# Reading an antibody interface with an ANTAR domain-containing protein

The target, an ANTAR domain-containing protein from Streptosporangiales, or possibly one domain of it: MTVPQERDNLDLAATAQEIADGAQAGSLDHAAAASVAITCATTRDLAHARSVLDGVTPDDVRRAALELFERLSVQDGRGPG

The starting binder, an antibody Fv: VH: QVQLQESGPGLVKPSETLSLTCTVSGFSLSDYGGHWVRQAPGKGLEWLGVIDTDGNTYYNTPFTSRLTISVDTSKNQFSLKLSSVTAADTAVYYCARGRHRVLDHWGQGTLVTVSS VL: EIVLTQSPDFQSVTPKEKVTITCRASQSLSFGLHWYQQKPDQSPKLLIKHVSVLLSGIPSRFSGSGSGTDFTLTINSLEAEDAATYYCQQGKSSPLTFGQGTKLEIK

Backbone model:
């Protein structure tokens, strides 16, 4: 039985993988989405996933990956904050 | 087989409250947000608001004082109440489910006419 | 609030032709742009999510692309059944907003 936190990571990983598969190879979008997909697939909660994404290089990939991760993690109606 | 179905009165008098229910099947409201969208005759789509999986509600700015969205997860239902309606609220009202701010399944829509 | 402006508002098109519909956002959207199809007297149907991800069961003649503020829905070889109104929708920030729509008619 998958624990709730692991289910959240697996859902984000699957969604990010769909985005990566649809993006142009070699693009910033592909690199960012692939980073989110791999990170969520290899971590067990969202706090740890965020910590791993904070270490991504180069900086433009890291920022795009964190932006995608935050958007996918936020409830549907919540504003940008 | 994901399904959403709107129900409620099709005619509402001005100044009264428009009340609609969306009944869902094939998924749980604990996993998807419940959204309301409307479309005035011959016009585009207007997002009204959502009740999220935590039970929090978020409303489009023009509706914050008049709109209430609620959920009853045990009945597979979420609802809309829009108070103080006018002719400008005449529209087809759709319910939809959402995740990641994408509305992947929609109800068939129900026309609500505001008329004396 | 993020405003989406579609172009064109209306287009009359011959079958087999390529159709391009654009959506311009007032702010950068990253991946938060989605496309819906609405046929007459029907509810909207999700076609493409996250700019470019085609939903299962949607014909491969549909594709989406773009980044930043400029996004495109493409129908590679138009079919008669594609006569509909198309809407873009942003999911980057609340409130969720739609473009004004693009109506396609078949000649």
């Amino acid at each position: 039985m998958t624990v709730p936190q692991e289910r959240d990571n697996l859902d984000l990983a699957a969604t990010a993988q769909e985005i990566a598969d649809g993006a142009q190879a070699g693009s910033l979008d592909h690199a960012a989405a692939a980073s989110v997909a791999i990170t969520c697939a290899t971590t067990r909660d969202l706090a740890h996933a965020r910590s791993v994404l904070d270490g991504v290089t180069p900086d433009d990939v890291r920022r795009a990956a964190l932006e995608l991760f935050e958007r996918l993690s936020v409830q549907d109606g919540r504003g940008p904050g | 087989q994901v399904q959403l179905q709107e129900s409620g009165p099709g005619l509402v008098k001005p100044s009264e409250t428009l009340s609609l229910t969306c009944t869902v099947s094939g998924f749980s409201l604990s996993d998807y947000g419940g959204h309301w969208v409307r479309q005035a005759p011959g016009k585009g789509l207007e997002w009204l608001g959502v009740i999220d999986t935590d039970g929090n509600t978020y409303y489009n700015t023009p509706f914050t004082s008049r709109l209430t969205i609620s959920v009853d997860t045990s009945k597979n239902q979420f609802s809309l109440k829009l108070s103080s309606v006018t002719a400008a609220d005449t529209a087809v009202y759709y319910c939809a489910r959402g995740r990641h701010r994408v509305l992947d399944h929609w109800g068939q829509g129900t026309l609500v006419t505001v008329s004396s | 609030e993020i405003v989406l402006t579609q172009s064109p508002d209306f287009q009359s098109v011959t079958p087999k032709e390529k159709v391009t519909i654009t959506c311009r956002a007032s702010q950068s959207l990253s991946f938060g742009l989605h496309w819906y199809q609405q046929k007459p007297d029907q509810s909207p149907k999700l076609l493409i999510k996250h700019v470019s991800v085609l939903l299962s069961g949607i014909p491969s003649r549909f594709s989406g692309s773009g980044s930043g503020t400029d996004f495109t829905l493409t129908i590679n070889s138009l079919e008669a059944e594609d006569a509909a109104t198309y809407y873009c929708q942003q999911g980057k920030s609340s409130p969720l907003t739609f473009g004004q729509g693009t109506k396609l008619e078949i000649k």

Binder residues carry the prefix VH or VL, and residues without one belong to the target. Numbering is sequential along each chain and follows no antibody scheme. All structures and binding changes here were predicted by computation, and none was observed in an experiment.

The site had two parts. VH met the target's C-terminal stretch from Q75 onward, with VH H35, VH V50 and CDR-H3 gathered around D76, and it also reached D11. VL lay mainly against a helical surface where hydrophobic I19 and L68 sat among charged E18, D29, E67 and R71. Each mutant was made from the running best, initially the starting design, and compared with it.

## 1. VH Y58I + VH R101W + VL S52F

Following VH Y58I + VH R101W + VL S52F, the binder was predicted to bind more tightly. In CDR-H3, VH W101 kept the arginine's backbone hydrogen bonding with D76, gave up a bond to R78 and added packing against G79 and P80. In CDR-L2, VL F52 traded a hydrogen bond to the G22 backbone for packing against I19, G22, A23 and D29. In CDR-H2, VH I58 lay against G77 and R78, as the tyrosine had. Nearby, VH D52 and VH N56 gained contact with G77, while CDR-L3 lost its hold on G77 and P80.

Flat rings fit well against glycine and proline, which may explain the gain, but no single change could be credited. All three were carried forward.

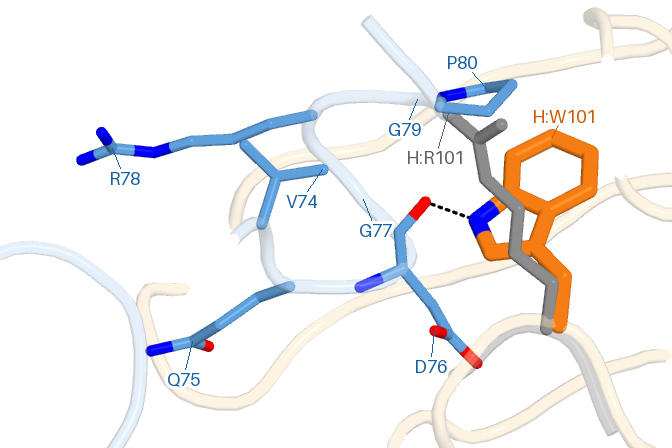
VH R101W beside target residues V74 to P80, with the old side chain gray, the new one orange and the target's residues blue. Dashes in these pictures mark polar contacts in a single prediction; only those that persist from model to model count as bonds in the text.

## 2. VH D52Y

VH D52Y was likely detrimental to binding, relative to the running best in the model. The CDR-H2 aspartate had rested against Q75 and G77 and hydrogen-bonded to the G77 backbone. Tyrosine instead bonded to the D76 backbone and lay against D76 and R78, while VH H35 and VH V50 lost D76. The large ring apparently made its contacts at its neighbors' expense, and it was dropped.

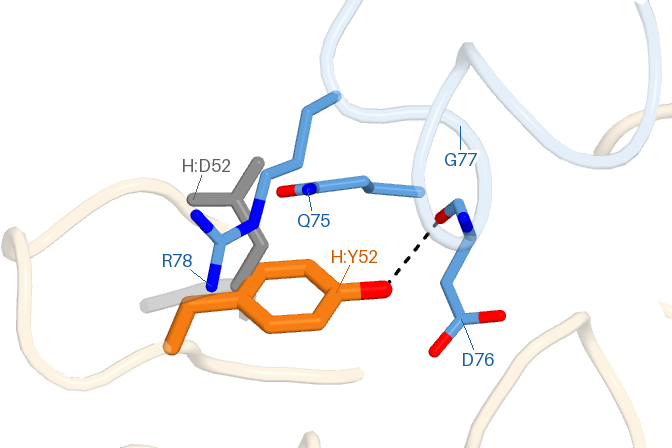
VH D52Y with target Q75, D76, G77 and R78.

## 3. VH D52Y + VH I58R + VL F52S

Against the running best, VH D52Y + VH I58R + VL F52S was predicted to leave a far poorer binder. The replaced VH residues had together covered Q75, G77 and R78, and VL F52 the patch around G22. The mutant could not be placed reliably on the target, so its contacts were unknown. The tyrosine had been unfavorable alone, and an arginine near R78 may have added repulsion. None of the changes was kept.

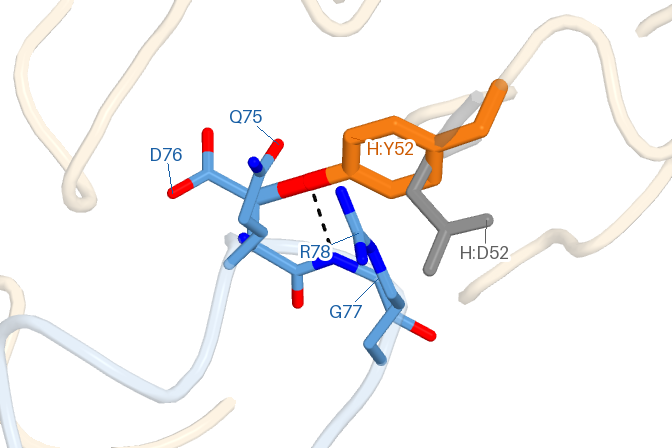
The VH D52Y change of this mutant, near target Q75 to R78.

## 4. VH G33D + VL F52S

Following VH G33D + VL F52S, the binder was expected to bind far less tightly. VH G33, in CDR-H1, had made no lasting target contact, whereas VL F52 had covered I19, G22, A23 and D29. No trustworthy arrangement of the new complex emerged. There may have been no room for a charged side chain in place of glycine, though that change was never tested alone. The running best stood.

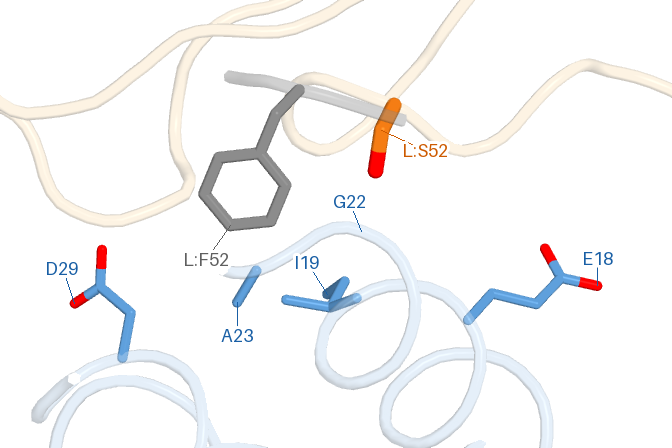
VL F52S with target E18, I19, G22, A23 and D29.

## 5. VL F52S + VL S93E

VL F52S + VL S93E was computed to be detrimental to binding. VL S52 retained only G22 from the phenylalanine's patch, and VH H100 lost its contact with T15. In CDR-L3, VL E93 merely grazed P80, as the serine had. Either reduced packing or extra negative charge against an acidic target could have been responsible, and the pair was discarded.

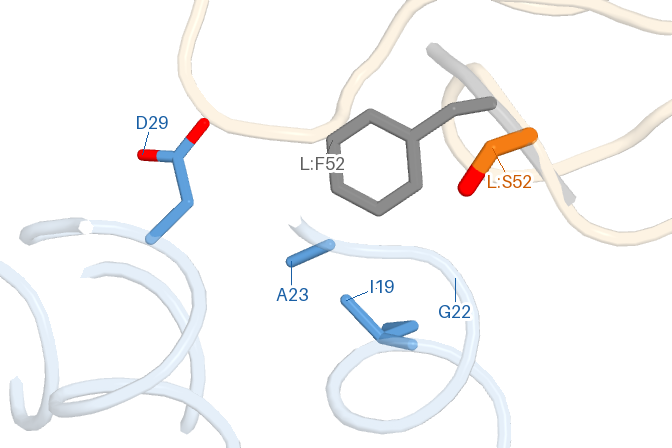
VL F52S near target I19, G22, A23 and D29.

## 6. VH D54T

VH D54T was predicted to leave binding about unchanged. The CDR-H2 aspartate had made a hydrogen bond to Q75 and a salt bridge with R78, while threonine only brushed R78. Some neighboring contacts with G77 and the D76 backbone also disappeared. These losses did not explain the neutral result, although exposed polar contacts are often worth little because water competes for them. The aspartate stayed.

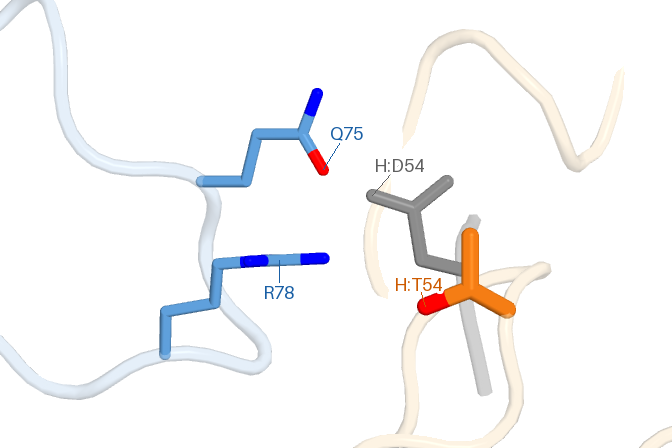
VH D54T with target Q75 and R78.

## 7. VH T53R

Following VH T53R, the binder was expected to bind about as tightly as the running best. This CDR-H2 position still hydrogen-bonded to Q75, and the arginine added packing there and a salt bridge with D8. However, it also approached positively charged R7, and VH D54 lost its bridge with R78. Gains and costs plausibly cancelled, and the change was not adopted.

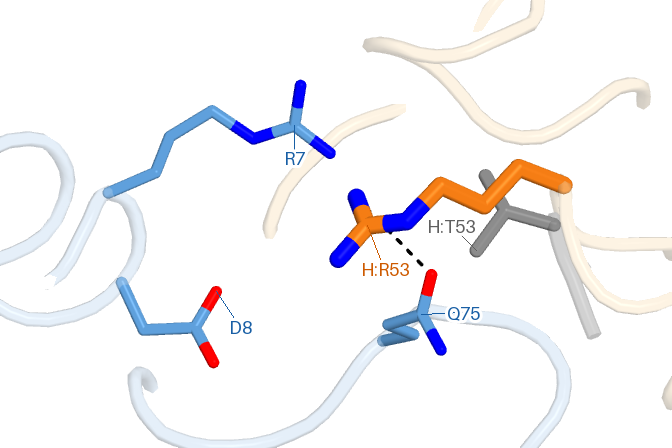
VH T53R with target R7, D8 and Q75.

## 8. VH D52Q + VH I58K + VH G98E

VH D52Q + VH I58K + VH G98E was modelled as detrimental to binding. VH Q52 and VH K58 made only glancing contacts where their predecessors had held Q75, G77 and R78. In CDR-H3, VH G98 had just reached D76, and the glutamate found no stable partner. VH H35 and VH V50 again lost D76, as with VH D52Y. That shared loss suggested that VH D52 helped seat this stretch, although the other changes may have contributed. All were dropped.

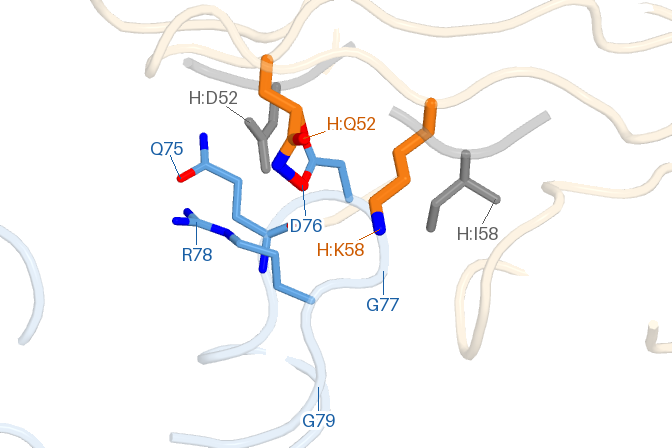
VH D52Q + VH I58K along target Q75 to G79.

## 9. VH R99K

Against the running best, VH R99K was predicted to leave an essentially unchanged binder. The CDR-H3 arginine had formed a salt bridge with D11 while sitting close to R7. Lysine lost both the attraction and the repulsion, which may have balanced, and kept the hydrogen bond from its own backbone to D76. The bridge between VH D54 and R78 again vanished without evident cost. The arginine was retained.

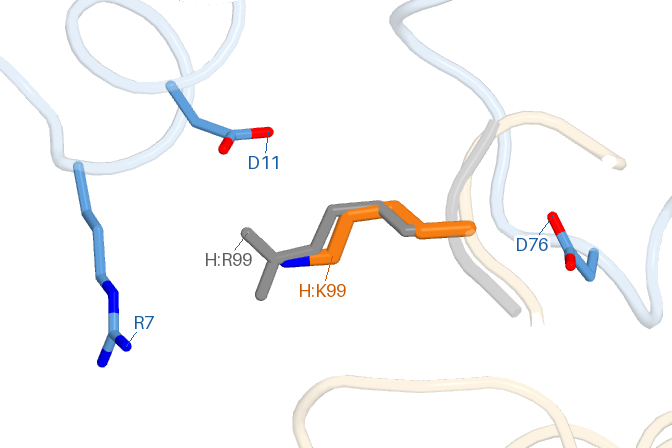
VH R99K with target R7, D11 and D76.

## 10. VL G32K

Following VL G32K, the binder was predicted to bind far less tightly. The CDR-L1 glycine had lightly touched R71, and with lysine the model found no dependable binding position. A long, positive side chain probably crowded this spot, repelled R71 or disturbed a loop shape that relied on glycine. It was not kept.

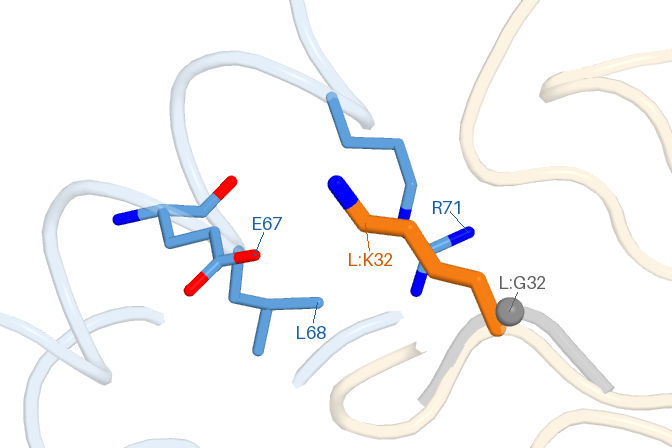
VL G32K laid onto the earlier design's pose, with target E67, L68 and R71.

## 11. VH T57D

VH T57D was likely neutral for binding, according to the prediction. Both residues only skimmed G77 from CDR-H2, so this side chain seemed to matter little. Hydrogen bonds from VH D52 to G77 and from VH H100 to T15 were lost with no clear penalty. The running best was unchanged.

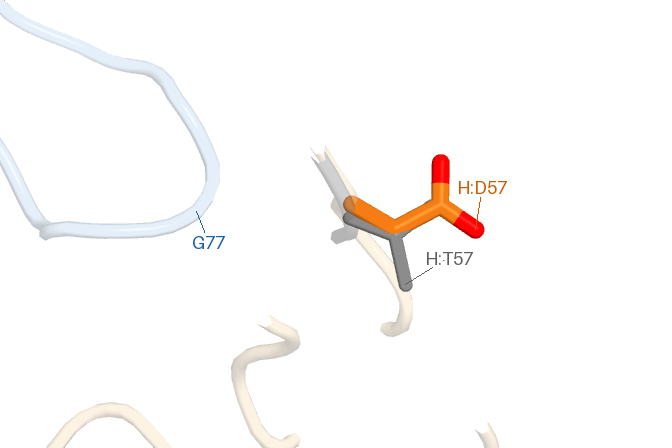
VH T57D beside target G77.

## 12. VL V51T + VL F52S

Against the running best, VL V51T + VL F52S was predicted to leave a better binder. In CDR-L2, VL V51 had lacked a stable contact, and threonine only just reached G22. VL S52 gave up the ring's packing and recovered its hydrogen bond to the G22 backbone. In CDR-L1, VL F31 gained packing against A32 and A64 and a backbone hydrogen bond to D29. Meanwhile VL S30 and VL K92 lost E67, and VH H100 lost its bond to L72.

The pair may have let VL F31 settle further onto the helices. VL F52S had also appeared in three poorer mutants, so those results could not simply be blamed on losing the ring. Both changes were carried forward.

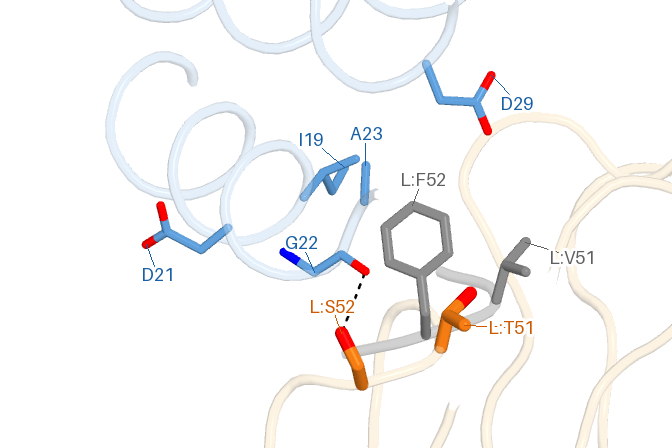
VL V51T + VL F52S with target I19, D21, G22, A23 and D29.

## 13. VL H50Y

Following VL H50Y, the binder was expected to bind more tightly. Histidine and tyrosine both lay against E18 and I19 from CDR-L2, so no new partner explained the gain. The larger ring may have covered I19 and the aliphatic part of E18 more fully. This mutant became the running best.

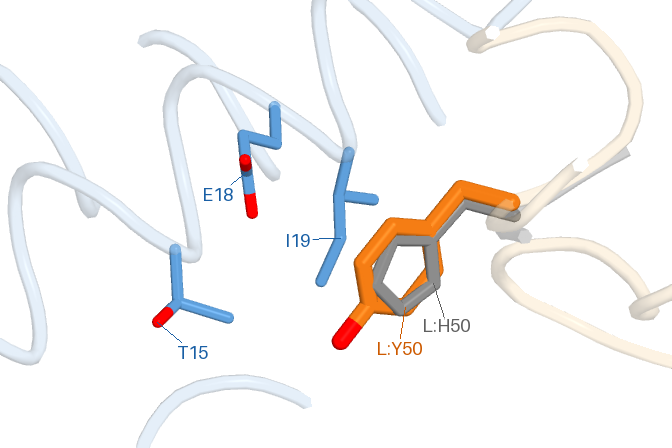
VL H50Y with target T15, E18 and I19.

## 14. VL L29R

VL L29R was computed to be strongly detrimental to binding. The leucine had scarcely reached D29, and arginine made no lasting contact. Across the interface, CDR-H2 lost contacts with Q75 and G77. A hydrophobic residue here commonly points inward and anchors CDR-L1, so a charge may have distorted the loop and shifted the whole Fv. The leucine was kept.

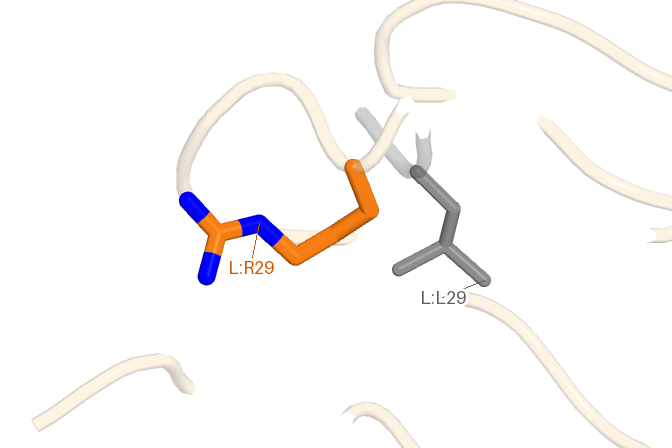
VL L29R, with no target residue near enough to be drawn.

## 15. VL Y50R

Against the running best, VL Y50R was predicted to leave a far poorer binder. Arginine kept the tyrosine's contacts with E18 and I19, reached T15 and formed a salt bridge with E18. VL V53 and VL K92 also gained contacts. However, VL F31 lost I19, and VH D52 and VH W101 lost hydrogen bonds to the target backbone. A ring apparently suited this partly hydrophobic patch better than a flexible charged chain, even one with a partner. The tyrosine stayed.

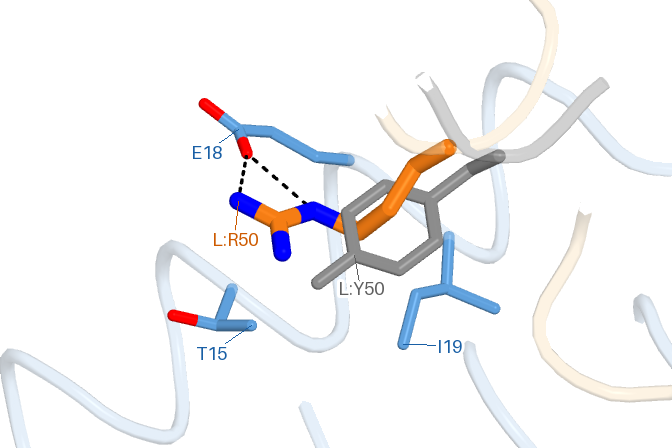
VL Y50R with target T15, E18 and I19.

## 16. VH R99S + VL G32A

Following VH R99S + VL G32A, the binder was expected to bind far less tightly. In the running best, VH R99 had only grazed D11 and D76, and VL G32 had grazed D29. The mutant's placement was too uncertain to read contacts from. Together with VL G32K, this hinted that even a small side chain was unwelcome in place of the glycine, but the loss of VH R99 could also have mattered. Neither change was kept.

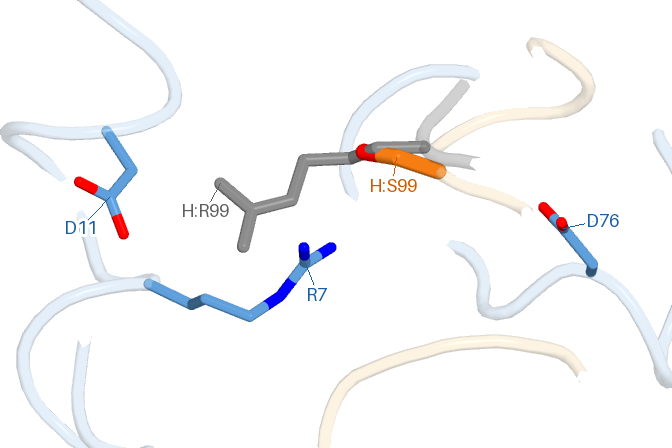
VH R99S with target R7, D11 and D76.

## The resulting design

The best design overall was mutant 13: VH: QVQLQESGPGLVKPSETLSLTCTVSGFSLSDYGGHWVRQAPGKGLEWLGVIDTDGNTIYNTPFTSRLTISVDTSKNQFSLKLSSVTAADTAVYYCARGRHWVLDHWGQGTLVTVSS VL: EIVLTQSPDFQSVTPKEKVTITCRASQSLSFGLHWYQQKPDQSPKLLIKYTSVLLSGIPSRFSGSGSGTDFTLTINSLEAEDAATYYCQQGKSSPLTFGQGTKLEIK

It carried VH Y58I + VH R101W + VL H50Y + VL V51T, with VL S52 back to its starting identity. It was predicted to bind far better than the start, and its interface was modelled with confidence.

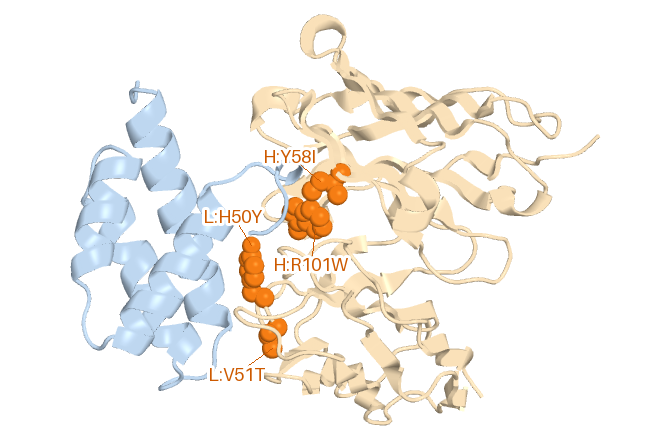
The whole final complex, with the target pale blue, the binder pale orange and the side chains that differ from the start as orange spheres.

## What this target wants from a binder

On the VH side, the predictions favored a close fit around Q75 to P80. VH H35, VH V50 and the backbones of VH H100 and VH W101 held D76, while the short, polar VH D52 engaged G77. The ring of VH W101 covered G79 and P80, and hydrophobic VH I58 met G77, although neither was tested alone. The single changes at VH T53, VH D54, VH T57 and VH R99 made little difference.

On the VL side, they favored aromatic rings around I19, with VL F31 extending to A32, A64 and L68 and VL Y50 lying over E18, which also paired with VL K49. Near G22, the small polar pair VL T51 and VL S52 was preferred to valine with phenylalanine.

The predictions argued against larger residues at VH D52, arginine at VL L29 or VL Y50, and replacing VL G32 or, less certainly, VH G33. A new salt bridge did not by itself promise tighter predicted binding, and a residue that hardly met the target was not necessarily free to change.